Side-chain changes in a minibinder designed against an S4 domain protein

The target was an S4 domain protein from Alphaproteobacteria, and the sequence used may represent only one domain of it. The site was a largely helical surface rich in lysine and arginine, with a tryptophan and several small residues among them.

The target sequence was: MAEAEDRDWQRLDKWLWCARVAKTRAECSRFVERGTVRLNRQPVDKPHAKLRPGDVLTLAFGSPETGVVRVWRVVALAQRRGPATEARTLYEEVL

The starting minibinder, of 93 residues, was: QSRAELIRDFGVAITNLFDDVGDLQKRRPGISEEQMNRLRALRRRAKRSRSIREKREIVRELERMARGVSPEMREQFEDTLDDMRYILREMAQ

Co-folded model of the target and the binder:
Amino acid sequence: MAEAEDRDWQRLDKWLWCARVAKTRAECSRFVERGTVRLNRQPVDKPHAKLRPGDVLTLAFGSPETGVVRVWRVVALAQRRGPATEARTLYEEVL
Amino acid sequence: QSRAELIRDFGVAITNLFDDVGDLQKRRPGISEEQMNRLRALRRRAKRSRSIREKREIVRELERMARGVSPEMREQFEDTLDDMRYILREMAQ
Repeated sequence: MAEAEDRDWQRLDKWLWCARVAKTRAECSRFVERGTVRLNRQPVDKPHAKLRPGDVLTLAFGSPETGVVRVWRVVALAQRRGPATEARTLYEEVL
Repeated sequence: QSRAELIRDFGVAITNLFDDVGDLQKRRPGISEEQMNRLRALRRRAKRSRSIREKREIVRELERMARGVSPEMREQFEDTLDDMRYILREMAQ
């Protein structure tokens, strides 16, 4: 008997692209590969890492000197890359 | 953005497509084995070629393939095609 497949995850690079972290999906993939992302406090460098609602991302933007670190909780997986207002619904900022 | 980075990004784009298509195929088959083999060949061509003309030909082949796959599978193609079109525009400058 076939069981329902686990479809509650999305590739990290695709989700970041839908969340408008970078202009192209390829840029999002490179962002992950550079070691600028932590997933649930663990460093991640695999663009295909599985991301699920409730996960916590630590994102380092910019240079080490002037960079900004943001901590986001994943609220939803993305259906598409929509406008910025839709993208902001995918996550909430954790303070 | 340098030409070398753009060439690398084109290769990343088709690799992302291959991964997305493979992942979706496991859950919702929507592409034939023959089309899958064509995609593998296109990935090899994309990674070997540094030519804008060859990359444009690859995009046209992907556009044709997108018309022959399921609607959900087509969405994966369109996302990648958007990236590839952007990359080619940047390379042409």

All structures and outcomes described here were computed from predicted interfaces, and none was measured. The starting binder met the target with its first and fourth helices. On the first, Asp9, Asp19 and Asp20 formed salt bridges with target arginines. On the fourth, Asp79 paired with target Lys14, while Asp83 and Tyr86 lay along the target segment from Lys23 to Ala26. Each step altered the best design so far, called the incumbent, and was judged against it.

The first step, Asn16Ile, was predicted to be deleterious. On the binder's first helix, Asn16 had rested against target Arg25 and hydrogen bonded to target Ser29. Isoleucine kept the packing, but its hydrocarbon side chain could not form the bond. Binder Asp83 also lost its packing on target Arg25 and its bond to the backbone of target Ala26, so the cost may have been spread over both helices. The starting design was retained.

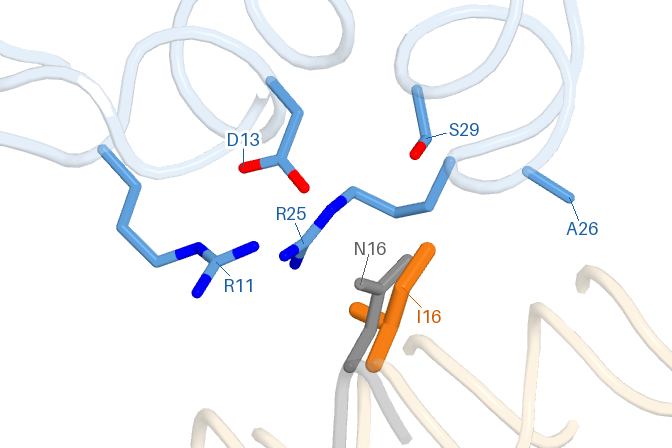
Asn16Ile is shown with target Arg11, Asp13, Arg25, Ala26 and Ser29, with the old side chain gray, the new one orange and the target's residues blue. The close-ups each come from a single predicted structure, whose polar contacts are dashed; the text goes by what most predictions agree on, which may be fewer bonds.

Asp19Phe, a turn further along, was computed to be strongly unfavorable. The aspartate had formed a salt bridge with target Arg11, and with phenylalanine the binder could no longer be placed reliably on the target. A bulky, uncharged ring was probably a poor substitute for a carboxylate beside this arginine.

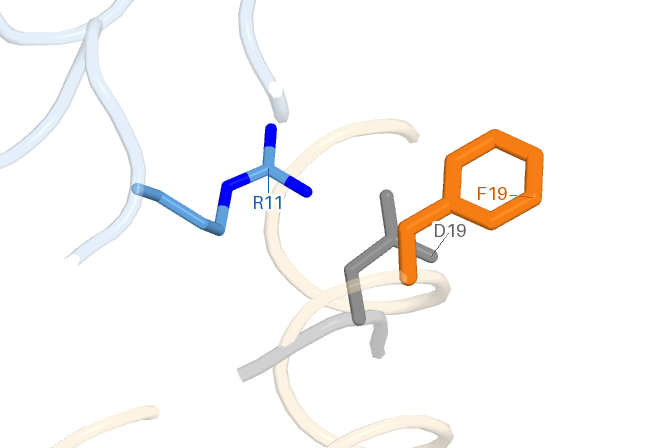
Asp19Phe is shown beside target Arg11.

Together, Val12Ile and Glu54Asp were predicted to be beneficial. Val12, on the binder's first helix, had touched target Ala26, and the slightly larger isoleucine reached target Arg30 as well. Binder Asp9 also gained packing against that arginine. Position 54, on the third helix, made no lasting target contact in either form, which made fuller packing by isoleucine the likelier explanation, although neither change was tried alone. Both entered the incumbent.

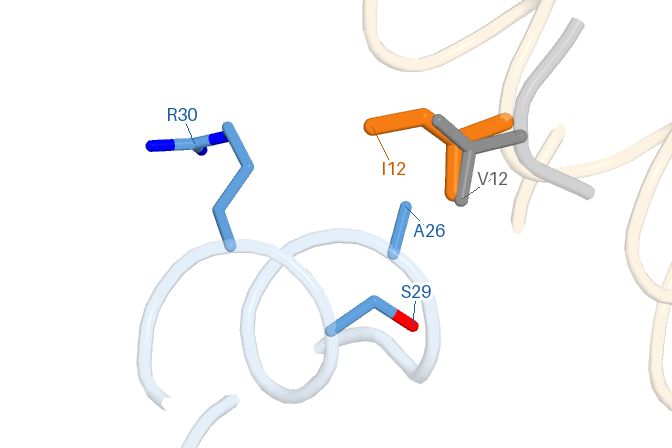
Val12Ile is shown with target Ala26, Ser29 and Arg30.

The next step combined Arg8Met, Asn16Glu and Tyr86Asp and was computed to be highly unfavorable. Binder Arg8 had lain against the like-charged target Arg30, Asn16 had bonded to target Ser29, and Tyr86 had covered target Lys23 and Thr24. No dependable arrangement of the complex emerged. Any relief of repulsion at position 8 may have been outweighed by losing the aromatic ring or altering the hydrogen bond, but these effects could not be separated.

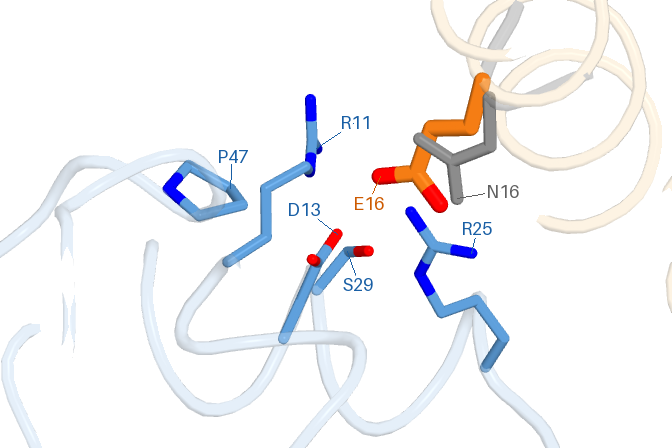
Asn16Glu is shown with the variant laid onto the earlier pose, near target Arg11, Asp13, Arg25, Ser29 and Pro47.

Asp9Ala with Gln76Arg was predicted to be severely deleterious. Binder Asp9 had packed against target Ala26 and Arg30 and formed a salt bridge with the latter, while Gln76, on the fourth helix, had only grazed target Lys14. The variant had no well-defined placement. Removing an acid and adding a base plausibly made the binder a poorer match for a positive surface.

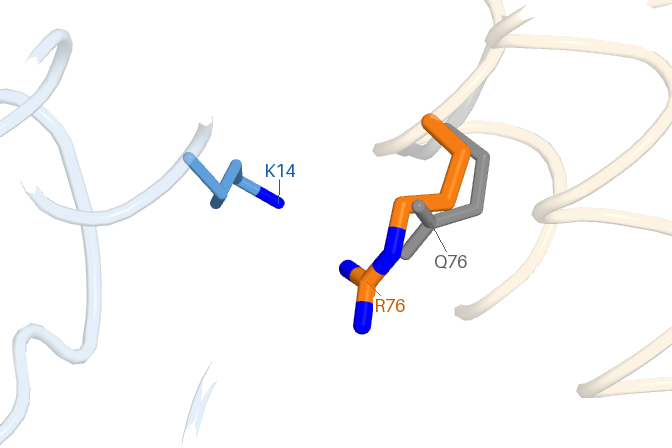
Gln76Arg is shown near target Lys14, with the variant laid onto the earlier pose.

A strongly unfavorable result was computed for Leu24Glu, Lys55Met and Asp83Asn. Binder Leu24 and Lys55, on the first and third helices, had no stable target contacts, whereas Asp83 had hydrogen bonded to the backbone of target Arg25 and Ala26. These residues begin a helix, where exposed amide groups tend to welcome a negative charge. Neutral asparagine may have held this spot too weakly, though placing a charge at position 24 could also have disturbed the binder's fold. The variant could not be docked with confidence.

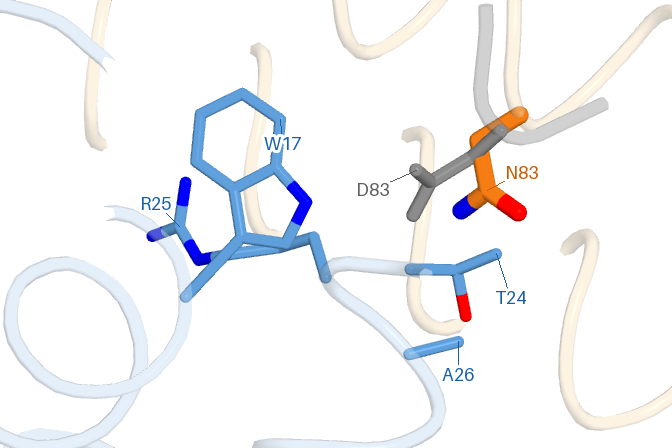
Asp83Asn is shown with target Trp17, Thr24, Arg25 and Ala26.

Asp9Glu and Leu24Ile, both on the first helix, were predicted to be highly deleterious. The incumbent's Asp9 had sat against target Ala26 and paired with target Arg30, but the variant's position on the target was uncertain. Since charge was preserved, either the acid's extra length or the altered branching at position 24 may have been responsible. The contacts did not settle which.

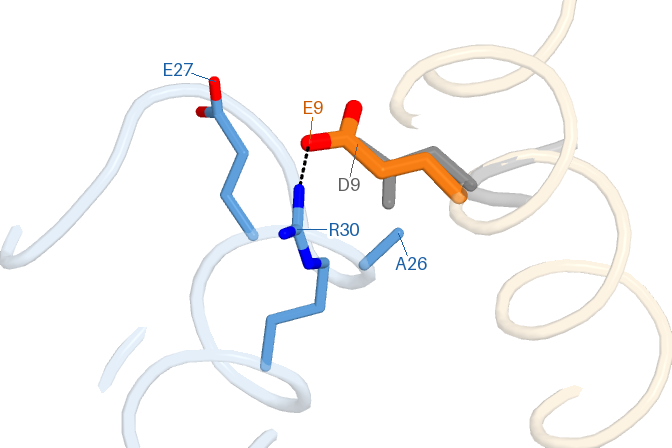
Asp9Glu is shown with target Ala26, Glu27 and Arg30.

Asp83Glu, made alone, was computed to be strongly favorable. The aspartate had packed against target Thr24 and Arg25 and bonded to the backbone of Arg25 and Ala26. Glutamate, longer by a methylene group, kept the Thr24 contact and the Arg25 backbone bond, gave up the others and reached target Trp17. The binder shifted, gaining salt bridges from its Asp20 to target Lys14 and from its Arg28 to target Asp6, along with packing of its Asp79 against target Arg80. In exchange, binder Asp9 and Ile12 stopped packing against target Arg30, and binder Asn16 released target Ser29. The added reach seemed to preserve the anchor at the start of the target helix while allowing a better overall fit. This variant became the incumbent.

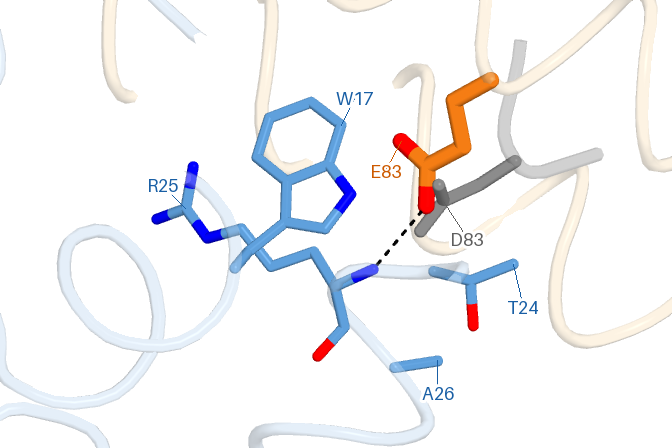
Asp83Glu is shown with target Trp17, Thr24, Arg25 and Ala26.

On the fourth helix, Glu72Val with Glu75Arg was predicted to be neutral. Position 72 had no persistent target contact before or after, and arginine at 75 lost the glutamate's contact with target Arg80. As the binder moved, its Asp20 parted from target Lys14 and its Asp79 loosened from target Arg80 and Arg81. New links, including those from binder Arg8 to target Glu33 and from binder Asn16 to target Arg11, apparently compensated. The incumbent stood.

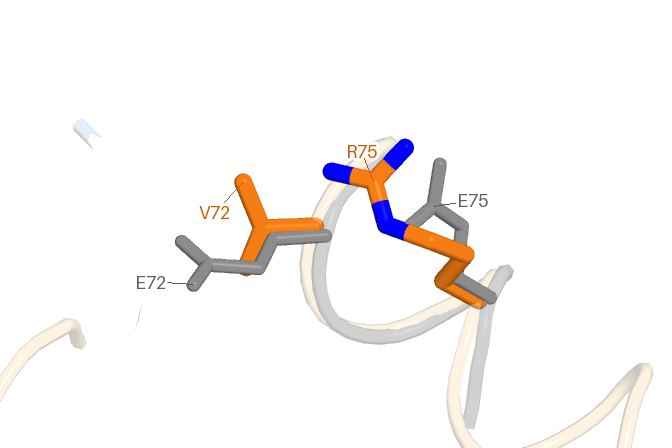
Glu75Arg and Glu72Val are shown with the old binder laid onto the new pose and no target residue close enough to draw.

Ala4Glu and Asp9Leu were computed to be unfavorable. Position 4, early in the first helix, stayed clear of the target. Leucine at 9 lay against target Ala26 and Glu27 but could not replace the salt bridge to target Arg30. The binder shifted, and although its Glu5 paired with target Arg34, its salt bridges from Asp20 to target Lys14 and from Arg28 to target Asp6 were lost. The new contacts seemed not to repay these losses.

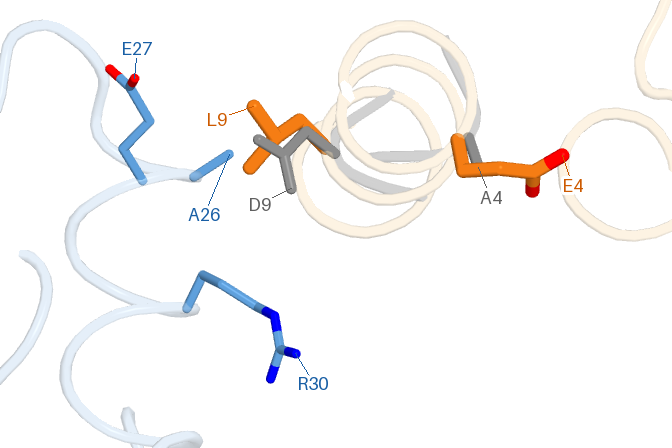
Asp9Leu and Ala4Glu are shown with target Ala26, Glu27 and Arg30, with the old binder laid onto the new pose.

By itself, Glu72Val was predicted to be neutral. Neither side chain engaged the target steadily, which was consistent with the lack of effect, and the change was not kept.

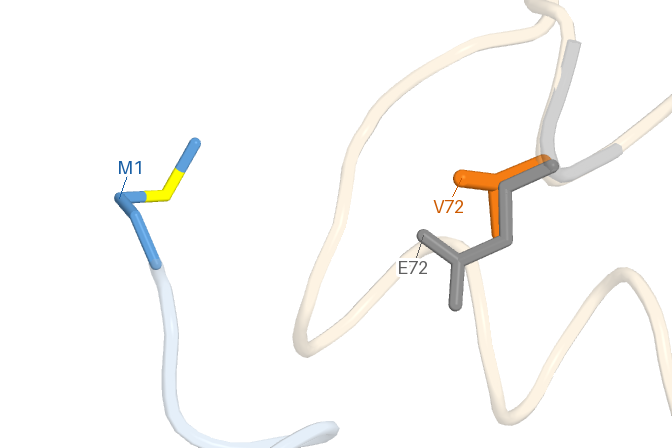
Glu72Val is shown with target Met1.

The combination of Glu72Pro, Asp79Lys and Glu83Pro was computed to be severely unfavorable. Binder Asp79 had nestled among target Trp17, Arg80 and Arg81, bonding to the backbone of the last, and binder Glu83 had held the backbone of target Arg25. No credible complex was obtained. Lysine would bring positive charge toward arginines, and prolines tend to break helices, so both the contacts and the fourth helix that carried them may have suffered.

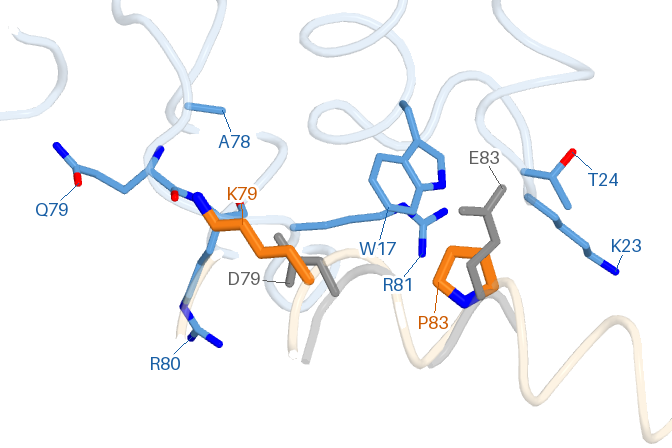
Glu83Pro and Asp79Lys are shown with the variant laid onto the earlier pose, near target residues including Trp17, Thr24, Arg80 and Arg81.

Asp20Glu, Asp23Glu and Glu83Ser together were predicted to be strongly deleterious. On the binder's first helix, Asp20 had paired with target Lys14 and Arg25, and Asp23 with target Arg7. The variant lacked a reliable placement. Serine at 83 was probably too short to span target Trp17 and the Arg25 backbone, though lengthening the other acids may also have misaligned their salt bridges.

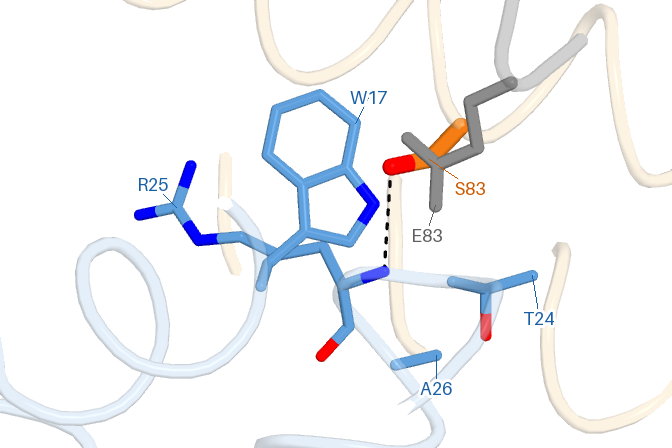
Glu83Ser is shown with target Trp17, Thr24, Arg25 and Ala26.

Paired with Glu34Ala, Asp9Leu was computed to be unfavorable. Position 34, on the second helix, lay outside the interface. Leucine again traded the salt bridge with target Arg30 for contact with target Glu27, and the shifted binder again lost the bridges to target Lys14 and Asp6. The same result with a different companion change pointed to the leucine as the probable cause.

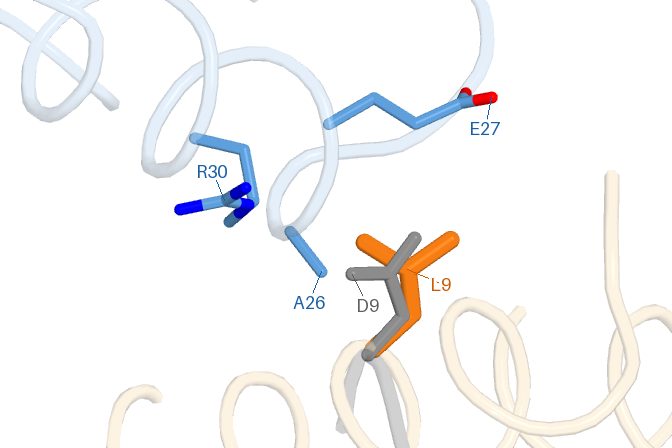
Asp9Leu is shown with target Ala26, Glu27 and Arg30, with the old binder laid onto the new pose.

A deleterious effect was predicted for Arg8Leu, Glu75Pro and Asp79Gln. Leucine at 8 met target Arg30 without the former repulsion, but proline at 75 lost contact with target Arg80. Glutamine at 79 retained only target Trp17, letting go of target Arg80 and Arg81, and the binder moved. The weakened hold on this arginine-bearing loop may have outweighed any gain on the first helix.

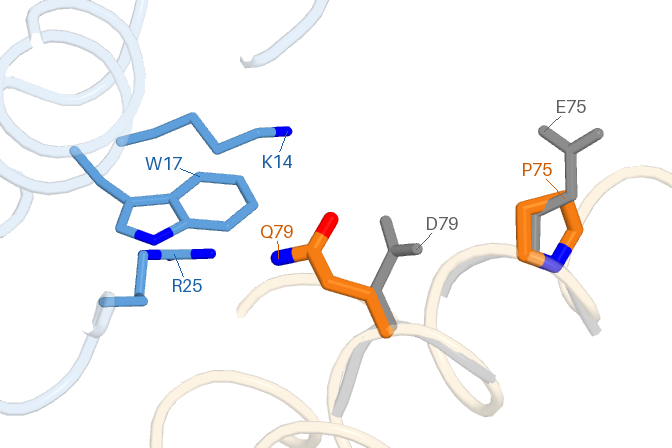
Asp79Gln and Glu75Pro are shown with target Lys14, Trp17 and Arg25, with the old binder laid onto the new pose.

Lys55Met, Glu72Val and Gln76Met were computed to be favorable as a group. Position 55 remained away from the target. Methionine at 76 gave up the glutamine's hydrogen bond to target Lys14 and only brushed that residue and target Ala4, while valine at 72 now settled against target Ala2, Glu3 and Ala4. Because Glu72Val alone had been neutral, the gain appeared to require at least one methionine. Perhaps binder Met76 and Val72, a helical turn apart, formed a nonpolar patch for the target's N-terminal segment. All three changes were carried forward.

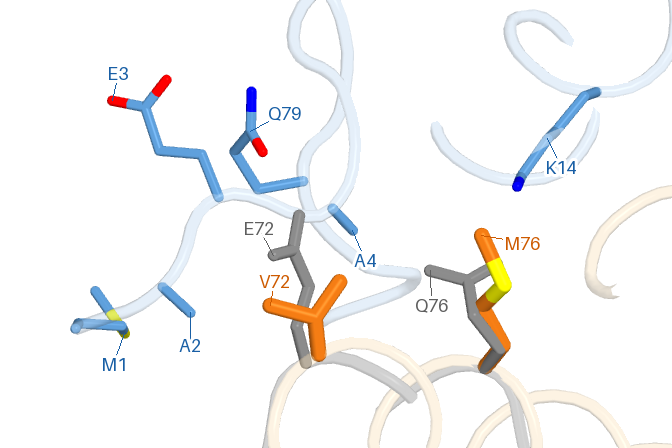
Glu72Val and Gln76Met are shown with target Met1, Ala2, Glu3, Ala4, Lys14 and Gln79.

At the binder's N-terminus, Gln1Tyr was predicted to be highly deleterious. Glutamine had made only glancing contact with target Glu27 and Arg30, whereas tyrosine lay against Glu27 and hydrogen bonded to it. The binder shifted and gained contacts through its Arg8 and Ile12, but lost those from its Asp20 to target Lys14, its Val72 to target Glu3 and its Asp79 to target Arg80. A closer fit at one edge seemed to have drawn it away from more valuable contacts elsewhere.

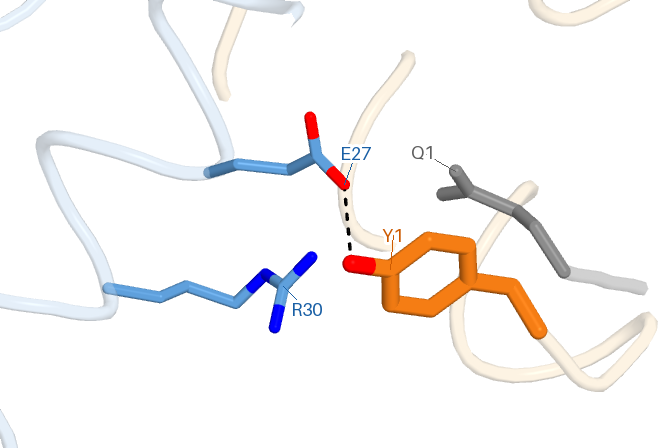
Gln1Tyr is shown with target Glu27 and Arg30.

Glu83Val was computed to be strongly unfavorable. Glutamate had lain across target Trp17 and Thr24 and bonded to the backbone of target Arg25, and without it no trustworthy placement was found. Valine is short and its side chain cannot accept a hydrogen bond, so this isolated change supported the view of position 83 as an anchor.

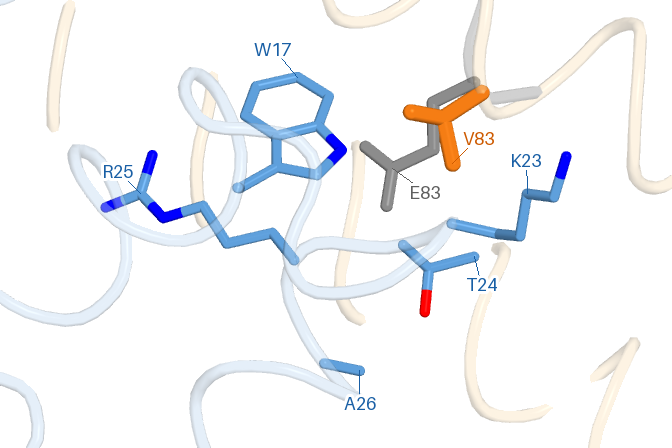
Glu83Val is shown with the variant laid onto the earlier pose, near target Trp17, Lys23, Thr24, Arg25 and Ala26.

The best design overall thus carried Val12Ile, Glu54Asp, Lys55Met, Glu72Val, Gln76Met and Asp83Glu. It was computed to be far more favorable than the start, and its interface was predicted with confidence.

Its sequence was: QSRAELIRDFGIAITNLFDDVGDLQKRRPGISEEQMNRLRALRRRAKRSRSIRDMREIVRELERMARGVSPVMREMFEDTLDEMRYILREMAQ

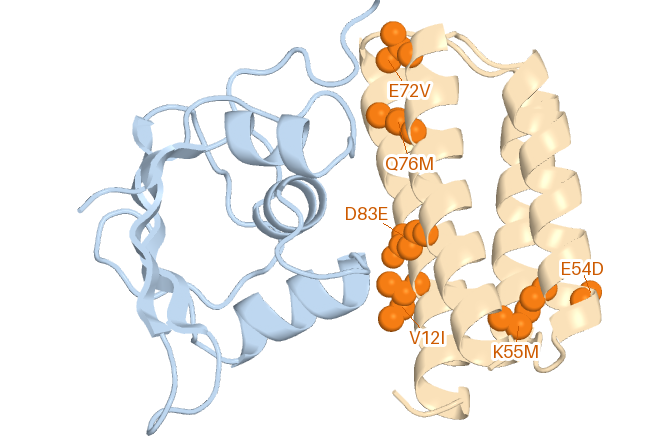
The whole final complex is shown with the target pale blue, the binder pale orange and the side chains that differ from the start as orange spheres.

Against this target, the predictions favored a binder that presented well-placed acids from its first and fourth helices. The clearest preference was for glutamate at binder position 83, long enough to touch target Trp17 while bonding to the Arg25 backbone. Aspartate served much less well, valine fared very poorly, and so did combinations containing asparagine, serine or proline there. On the first helix, the favored design used Asp9 against target Arg30, Asp20 against target Lys14 and Arg25, and Asp23 against target Arg7. Asparagine was preferred to isoleucine at 16 and aspartate to phenylalanine at 19, although both were compared only in the starting design. On the fourth helix, binder Glu75 and Asp79 held the target loop around Arg80.

Nonpolar packing complemented these charges, with binder Ile12 on target Ala26, binder Tyr86 on target Lys23 and Thr24, and binder Val72, accompanied by Met76, on the target's N-terminal segment. Support for these positions, as for most of the acids, came from combined changes and was therefore less direct. The predictions argued against replacing interface acids with nonpolar or basic residues, placing proline in the fourth helix, or adding a bulky terminal contact that displaced the rest of the interface. Nor did they favor longer acids in general, since variants with glutamate at 9, or at 20 and 23, fared far worse, albeit alongside other changes.